# Side-chain edits in a minibinder for an SDR family protein

The starting design is a 65-residue minibinder against dehydrogenase/reductase SDR family protein member 4 from Actinomycetes.

Target sequence, possibly one domain of the protein: MHVNGPFILTAALAPLMAQRGGGAIVNVGSISADLAASGVAIFQASKAALDMLTKSWTAEYGPRGVRVNTVNPGFVITPANEAFRDGYGPFVETVPARRGAEPEEVAEVIRFLISPAASYIQGAAIAVDGGRTAVLPM

Starting design: SMEIIDAIKKLLEEVYKENPDLAGKSVIFVELDPSVDKFYFLTLDKKKGVQVKKVGELDEYLANL

Computed backbone of the complex, before any changes:
């Protein structure tokens, strides 16, 4: 996950969406970068940058009817990592939910955020991570 | 893996059925490959429904808005 991709796409699309009467943008990051050592500092910096950009875009486009939110998923179970399910233990022991997320659990949050039910949610950075970032690693 | 995008697409198709006025008003940006800087975006089209596009298709998409 990198700042340049979401920045380029939002910078190009948000003004046009505003001109067309508004809409909703959801940025979805990935934390499946290499695990703790090489990905953590870069991931945290990229996450902080996207979270702040989400607020900046809300300030600029929110008054024009464009809602911008970010979803930050935790460990998501995919066919690629399903083959190593028995090796998940160290990865999920620090997650309060004690498991990875199914892809549908992330998708449901995104579906909610683009729907009219979320009409008063803007500028949010929402962790969908089973509590992982809300607690100290155990 | 495209599993998150497929799940998003399936659920968004249900939202579009219930809220057809969202066509052209929603974009979801997804980065799936942590080893390369590649992104997808999902849009709701009035005729085609939910579309999944690669970042390289952005210029074409903008030209047809």
């Amino acid at each position: 996950m990198h700042v340049n991709g979401p920045f380029i796409l939002t910078a190009a699309l948000a003004p046009l969406m505003a001109q067309r009467g508004g809409g909703a943008i959801v940025n979805v990051g990935s934390i499946s970068a290499d695990l703790a050592a090489s990905g953590v500092a870069i991931f945290q910096a990229s996450k902080a940058a996207l979270d702040m950009l989400t607020k900046s875009w809300t300030a600029e486009y929110g008054p024009r009817g464009v809602r911008v939110n970010t979803v930050n998923p935790g460990f998501v179970i995919t066919p690629a990592n399903e083959a190593f399910r028995d090796g998940y233990g160290p990865f999920v022991e620090t997650v309060p939910a004690r498991r990875g997320a199914e892809p549908e659990e992330v998708a449901e949050v995104i579906r909610f955020l683009i729907s009219p039910a979320a009409s008063y949610i803007q500028g949010a950075a929402i962790a969908v991570d089973g509590g992982r970032t809300a607690v100290l690693p155990m | 893996s495209m599993e998150i995008i497929d799940a998003i697409k399936k659920l968004l198709e249900e939202v579009y059925k219930e809220n057809p006025d969202l066509a052209g008003k929603s974009v979801i940006f997804v980065e799936l490959d942590p080893s390369v800087d590649k992104f997808y975006f999902l849009t709701l089209d009035k005729k085609k429904g939910v579309q999944v596009k690669k970042v390289g298709e952005l210029d074409e998409y903008l030209a047809n808005l």

However believable they look, the structures and binding effects described here are computed, not measured.

The binder's first strand runs alongside a target strand, with backbone hydrogen bonds joining binder K25, V27, F29 and E31 to target A24, V26 and V28. On one side of this pairing, the binder's first helix lies against the target helix bearing P103, A107, I110, R111 and I114. On the other, its second strand and second helix cover target G5, P6, L9 and L13.

Each trial edits the running best, initially the starting design, and is compared with it.

## Trial 1: I28W

Binder I28, on the first strand, rests against target I110 and I114. With tryptophan here, predicted binding is weaker, and the edit is dropped. The model cannot place this variant reliably, so there are no new contacts to read. A plausible inference is that the indole is too bulky for the space between strand and helix.

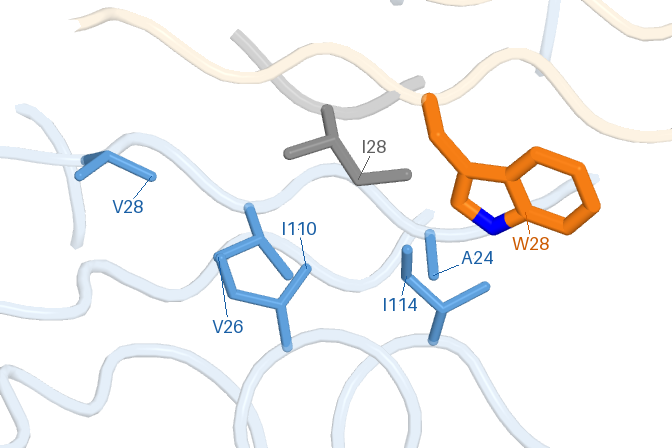
I28W with target A24, V26, V28, I110 and I114; close-ups show the old side chain in gray, the new one in orange and target residues in blue. Here and below, any dashes link polar atoms that lie close in one sampled model; a bond that most other predictions lack is treated as absent in the text.

## Trial 2: L32T

Binder L32 sits in the loop after the first strand and has no consistent contact with the target. Threonine is predicted to be harmless, but like any edit that only ties, it is not kept. It makes no lasting contact either, although binder E31 and F39 now reach target H2. A side chain away from the interface probably has little influence on it.

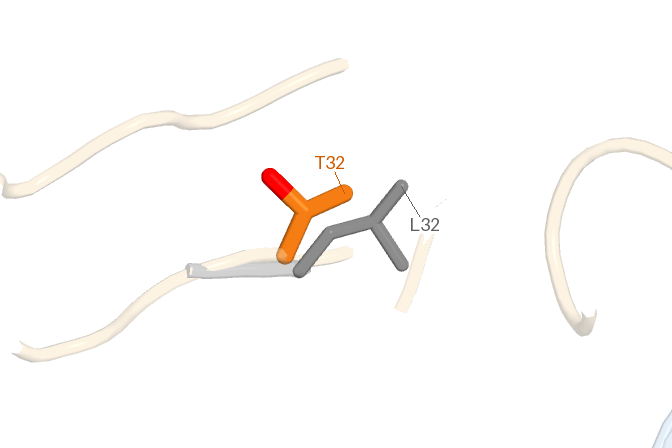
L32T, with no target residue near enough to draw.

## Trial 3: F29V/E31Y

On the first strand, binder F29 touches target L9, T10, L13, I25 and N27, while binder E31 shares a backbone hydrogen bond with target V28. Predicted binding is about the same after the double edit. The valine keeps its backbone bonds and meets target P6 and L9; the tyrosine lies against target V28, G29 and S30 without the old backbone bond. The edits could each be neutral or could offset one another.

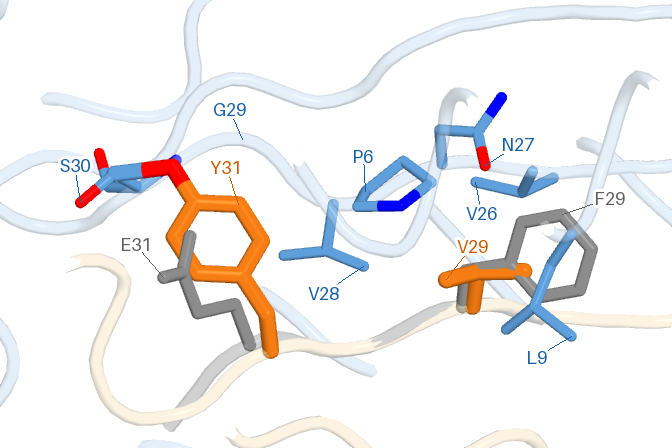
F29V/E31Y with target P6, L9 and V26 through S30.

## Trial 4: A7H

Binder A7, in the first helix, faces target P103 and E104. The histidine variant is predicted to bind about as well as the running best. It keeps both contacts and adds a hydrogen bond to target E104. Such a bond may bring little net gain, because both partners give up bonds to water to form it.

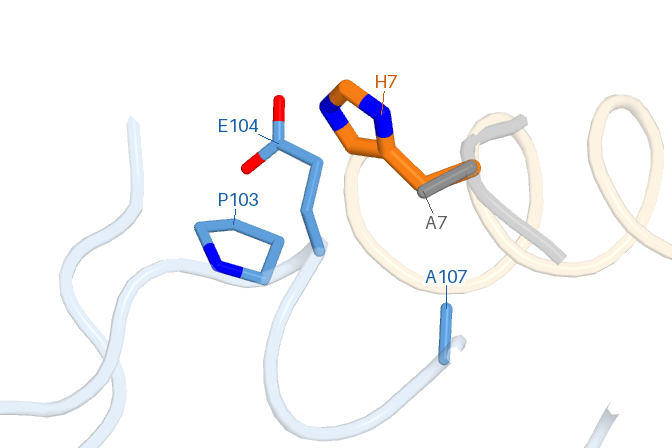
A7H with target P103, E104 and A107.

## Trial 5: L62V

Binder L62, in the second helix, leans on target L13. Shortening it to valine leaves predicted binding essentially unchanged. The valine meets target L16 instead, and binder L65 loses touch with target R20. This end of the binder seems able to trade contacts at little cost.

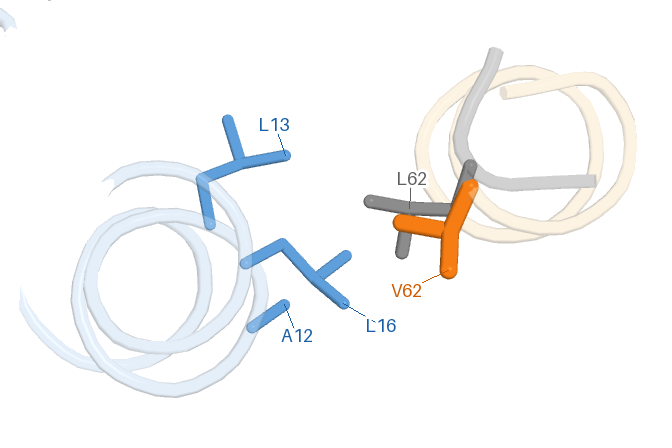
L62V with target A12, L13 and L16.

## Trial 6: V30S

Binder V30, on the first strand, sits against target V28. Serine is predicted to be harmless. It forms a hydrogen bond to the backbone of target V28, while backbone bonds from binder V27 to target V26 and from binder F29 to target V28 disappear. The new bond may partly compensate for the looser strand pairing.

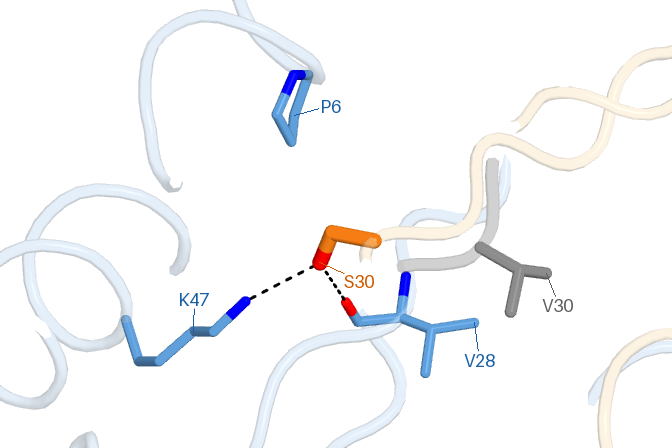
V30S with target P6, V28 and K47.

## Trial 7: D37L

Binder D37 lies in the loop before the second strand, with no regular partner on the target. Leucine makes no real difference to predicted binding. It only grazes target H2, and probably buries too little of its hydrophobic surface to matter.

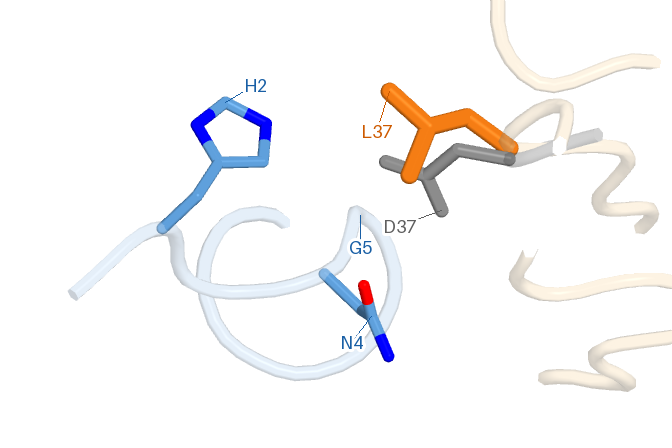
D37L with target H2, N4 and G5.

## Trial 8: L58A

From the second helix, binder L58 contacts target L9 and L13. Cutting it back to alanine is predicted to be harmless. Only a faint contact with target L9 remains, which suggests that the interface does not depend on this leucine's bulk.

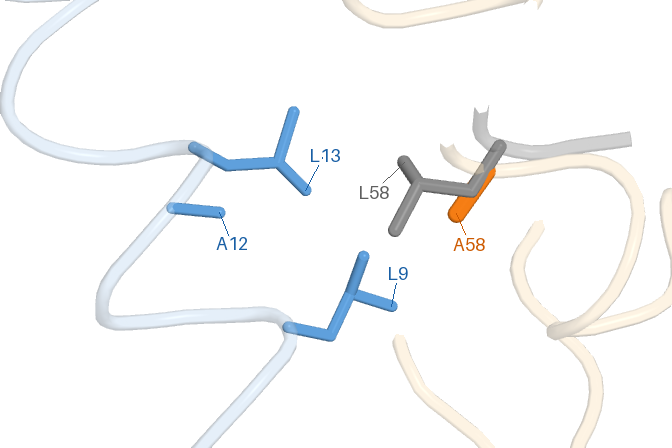
L58A with target L9, A12 and L13.

## Trial 9: D37E

This edit keeps the charge of binder D37, the loop residue without a steady target contact, and adds a methylene. Predicted binding stays level. The glutamate just brushes target H2, and binder L65 parts from target R20. With aspartate, leucine and glutamate faring alike, the position appears peripheral.

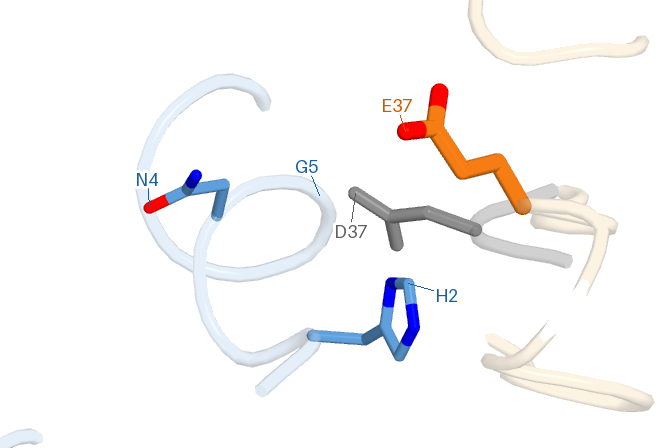
D37E with target H2, N4 and G5.

## Trial 10: L12K

Binder L12, in the first helix, touches target I114. The lysine variant is predicted to bind far more weakly and is discarded. No dependable bound arrangement emerges, so contacts cannot explain the loss. A charge in this hydrophobic spot may disturb the interface, the binder's own core, or both.

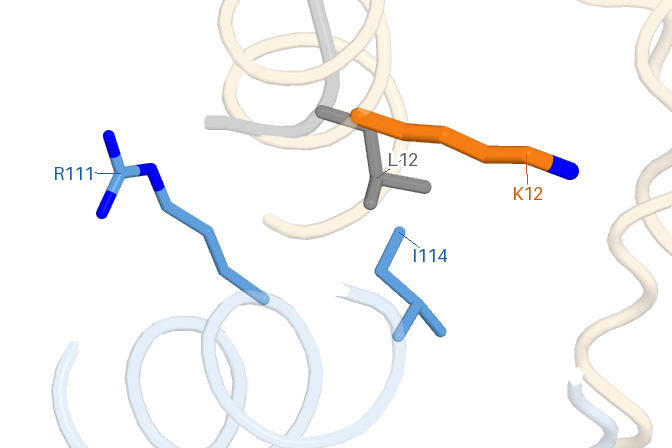
L12K with target R111 and I114.

## Trial 11: K25M/I28V

Binder K25, just before the first strand, makes a backbone hydrogen bond with target A24, and binder I28 contacts target I110 and I114. Together the edits are predicted to be harmless. Methionine retains the backbone bond and reaches target G22 and G23, while valine still meets both target isoleucines. Set beside trial 1, this suggests that binder position 28 accepts a slightly smaller side chain more readily than a much larger one.

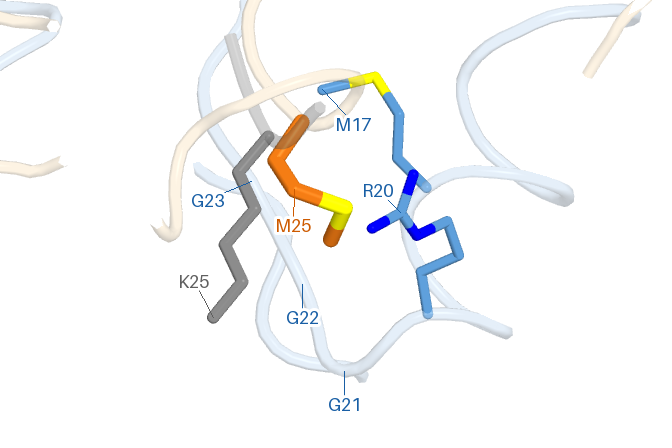
K25M with target M17, R20, G21, G22 and G23.

## Trial 12: E3M

Binder E3, early in the first helix, lies against target P79 and P103. With methionine, predicted binding is much as before, so the starting design remains the running best. The new side chain keeps only target P79, while binder M2 takes up target P103 and binder S1 hydrogen-bonds to target I77 and E82. The helix tip seems to redistribute its contacts without net benefit.

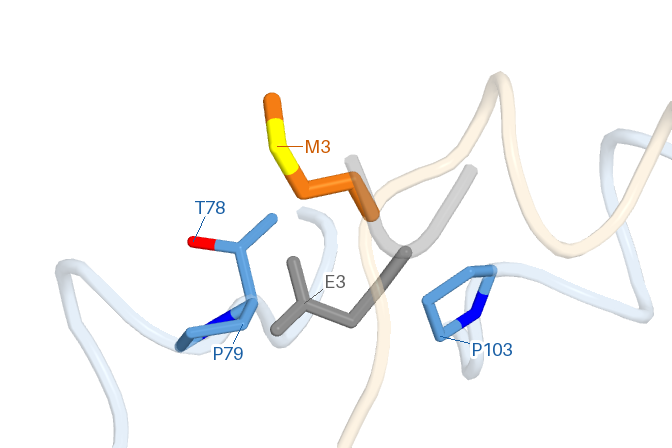
E3M with target T78, P79 and P103.

## Trial 13: L11V

Binder L11, in the first helix, contacts target A107, E108 and R111. The valine variant is predicted to bind far more tightly and becomes the running best.

Valine keeps target A107 and R111. Binder E14 now forms a salt bridge with target R111, though it also nears the like charge of target E108, and binder I4, L12 and V15 lose their respective contacts with target P103, I114 and R111. The shorter side chain may let the helices settle together more comfortably. The salt bridge alone is a doubtful explanation, since it also appears in trial 3 without a gain.

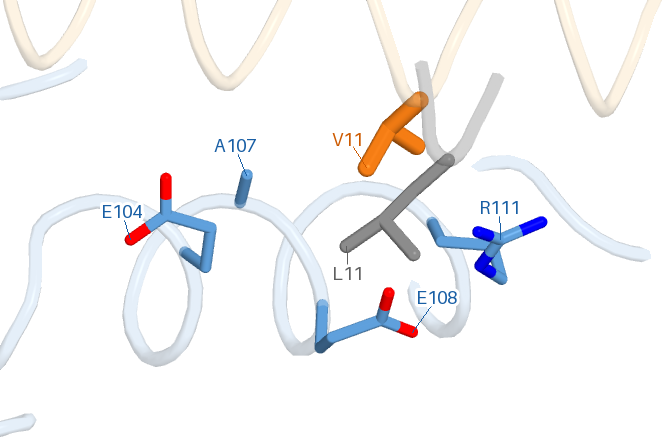
L11V with target E104, A107, E108 and R111.

## Trial 14: I4S/F29Q

In the running best, binder I4 touches target V76, and binder F29 touches target L9, T10, L13, I25 and N27. Making both polar is predicted to be harmful, and neither edit is kept. Serine only skims target V76 and P103. Glutamine preserves the backbone pairing, contacts target P6, L9 and I25, and hydrogen-bonds to target T10 and N27. Those bonds may not repay the lost hydrophobic burial, but the trial cannot assign the loss to either edit.

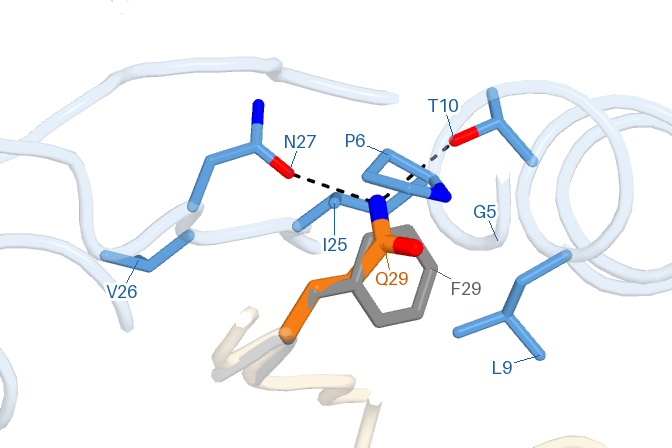
F29Q with target residues including P6, L9, T10, I25 and N27.

## Trial 15: I8Q

Binder I8, in the first helix, nestles against target A107 and I110. Predicted binding is much weaker with glutamine, so isoleucine stays. Glutamine reaches the same target residues, so the identity of its partners does not explain the result. More likely, burying an amide against side chains that cannot hydrogen-bond to it is costly.

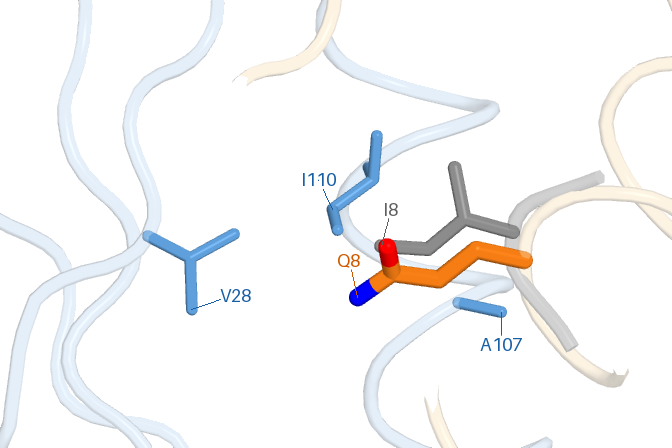
I8Q with target V28, A107 and I110.

## Trial 16: F39T

Binder F39, on the second strand, covers target H2, G5 and P6 in the running best. Threonine is predicted to be helpful and is carried forward with L11V. It still touches target G5 and P6. Binder F29 and E31 now reach target P6 too, and the backbone of binder E31 hydrogen-bonds to target K47. Removing the ring may let the neighboring binder strand approach more closely.

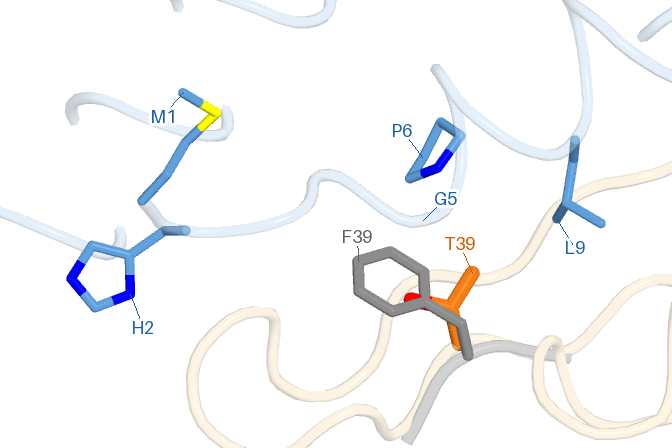
F39T with target M1, H2, G5, P6 and L9.

## Trial 17: F29V

Binder F29 now touches target P6, L9, T10, L13, I25 and N27. Valine, this time on its own, leaves predicted binding about the same and is not adopted. It holds on to target P6, L9 and N27 and to the backbone bonds with target V26 and V28. A smaller hydrophobic residue well suited to a strand apparently suffices.

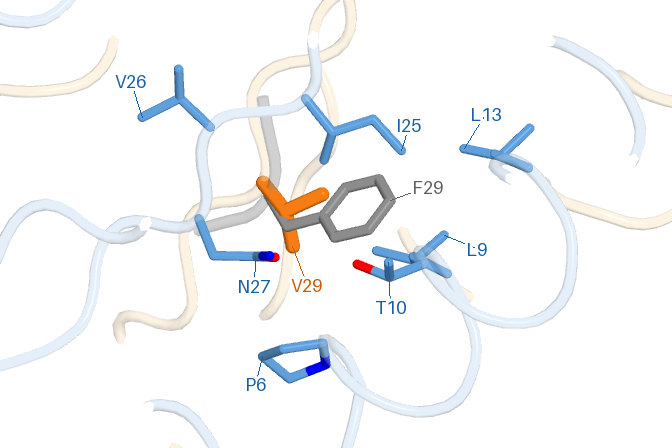
F29V with target P6, L9, T10, L13, I25, V26 and N27.

## Trial 18: I28W/L58Y

Binder I28 currently contacts target V26 and I110, and binder L58 contacts target L9, A12 and L13. With both aromatic replacements, the design is predicted to bind far more weakly, and the running best stands. Tryptophan makes only glancing contact with target A24 and V26, while tyrosine meets target I8 and L9. The backbone bond between binder K25 and target A24 is lost, as though added bulk pries up that end of the strand. Trial 1 casts suspicion on the tryptophan, but the tyrosine's share is unknown.

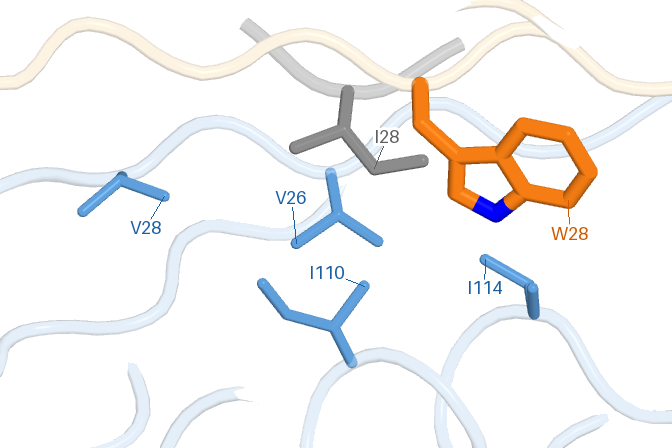
I28W with target V26, V28, I110 and I114.

## Trial 19: E3A/S26I

Binder E3 now lies against target T78 and P79, and binder S26, on the first strand, touches target I114. Predicted binding is stronger, and both edits enter the running best. Alanine contacts target T78 and P103. Isoleucine meets target I114, as does binder V15, while binder G24 and K25 engage target R20. Better hydrophobic cover for target I114 could contribute, as could alanine's preference for helices, but neither edit is tested alone.

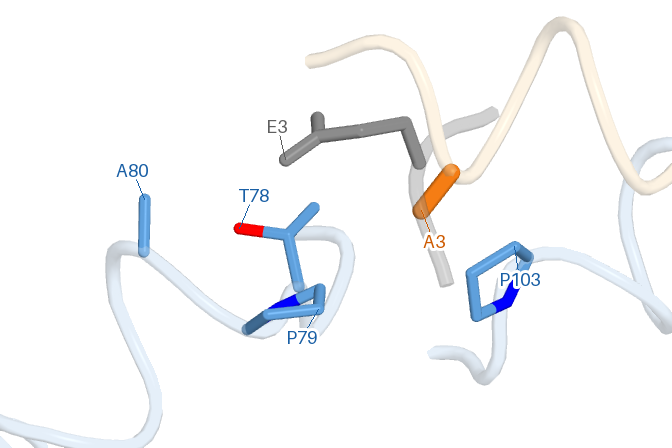
E3A with target T78, P79, A80 and P103.

## The final design: E3A/L11V/S26I/F39T

The overall best comes from trial 19. It is predicted to bind far more tightly than the starting design, and its interface is modelled with confidence.

Final sequence: SMAIIDAIKKVLEEVYKENPDLAGKIVIFVELDPSVDKTYFLTLDKKKGVQVKKVGELDEYLANL

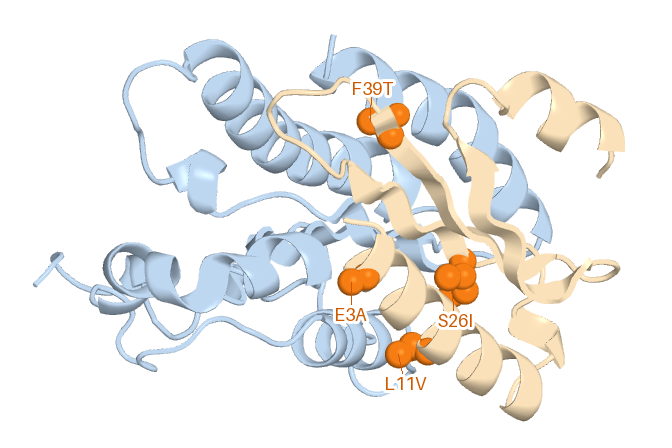
The whole final complex, with the target in pale blue, the binder in pale orange and side chains that differ from the start as orange spheres.

## What this target wants from a binder

The predictions favor a binder strand that pairs with the backbone of target A24, V26 and V28, flanked by hydrophobic side chains. Toward target A107, I110 and I114, they favor aliphatic residues of moderate size: isoleucine at binder position 8, leucine at 12, and isoleucine or probably valine at 28. Toward target P6 and L9, either phenylalanine or valine serves at binder position 29.

Smaller can be better. The predictions prefer valine to leucine at binder position 11, facing target A107 and R111, and threonine to phenylalanine at 39, over target G5 and P6. Alanine at binder position 3 and isoleucine at 26 are favored as a pair, while binder positions 7, 30, 32, 37 and 62 are indifferent to the replacements tried.

The binder edits to avoid, on these predictions, are glutamine at 8, lysine at 12, tryptophan at 28 with or without tyrosine at 58, and the polar combination I4S/F29Q. Overall, the predictions favor a close fit of suitably sized side chains over extra bulk or added hydrogen bonds alone.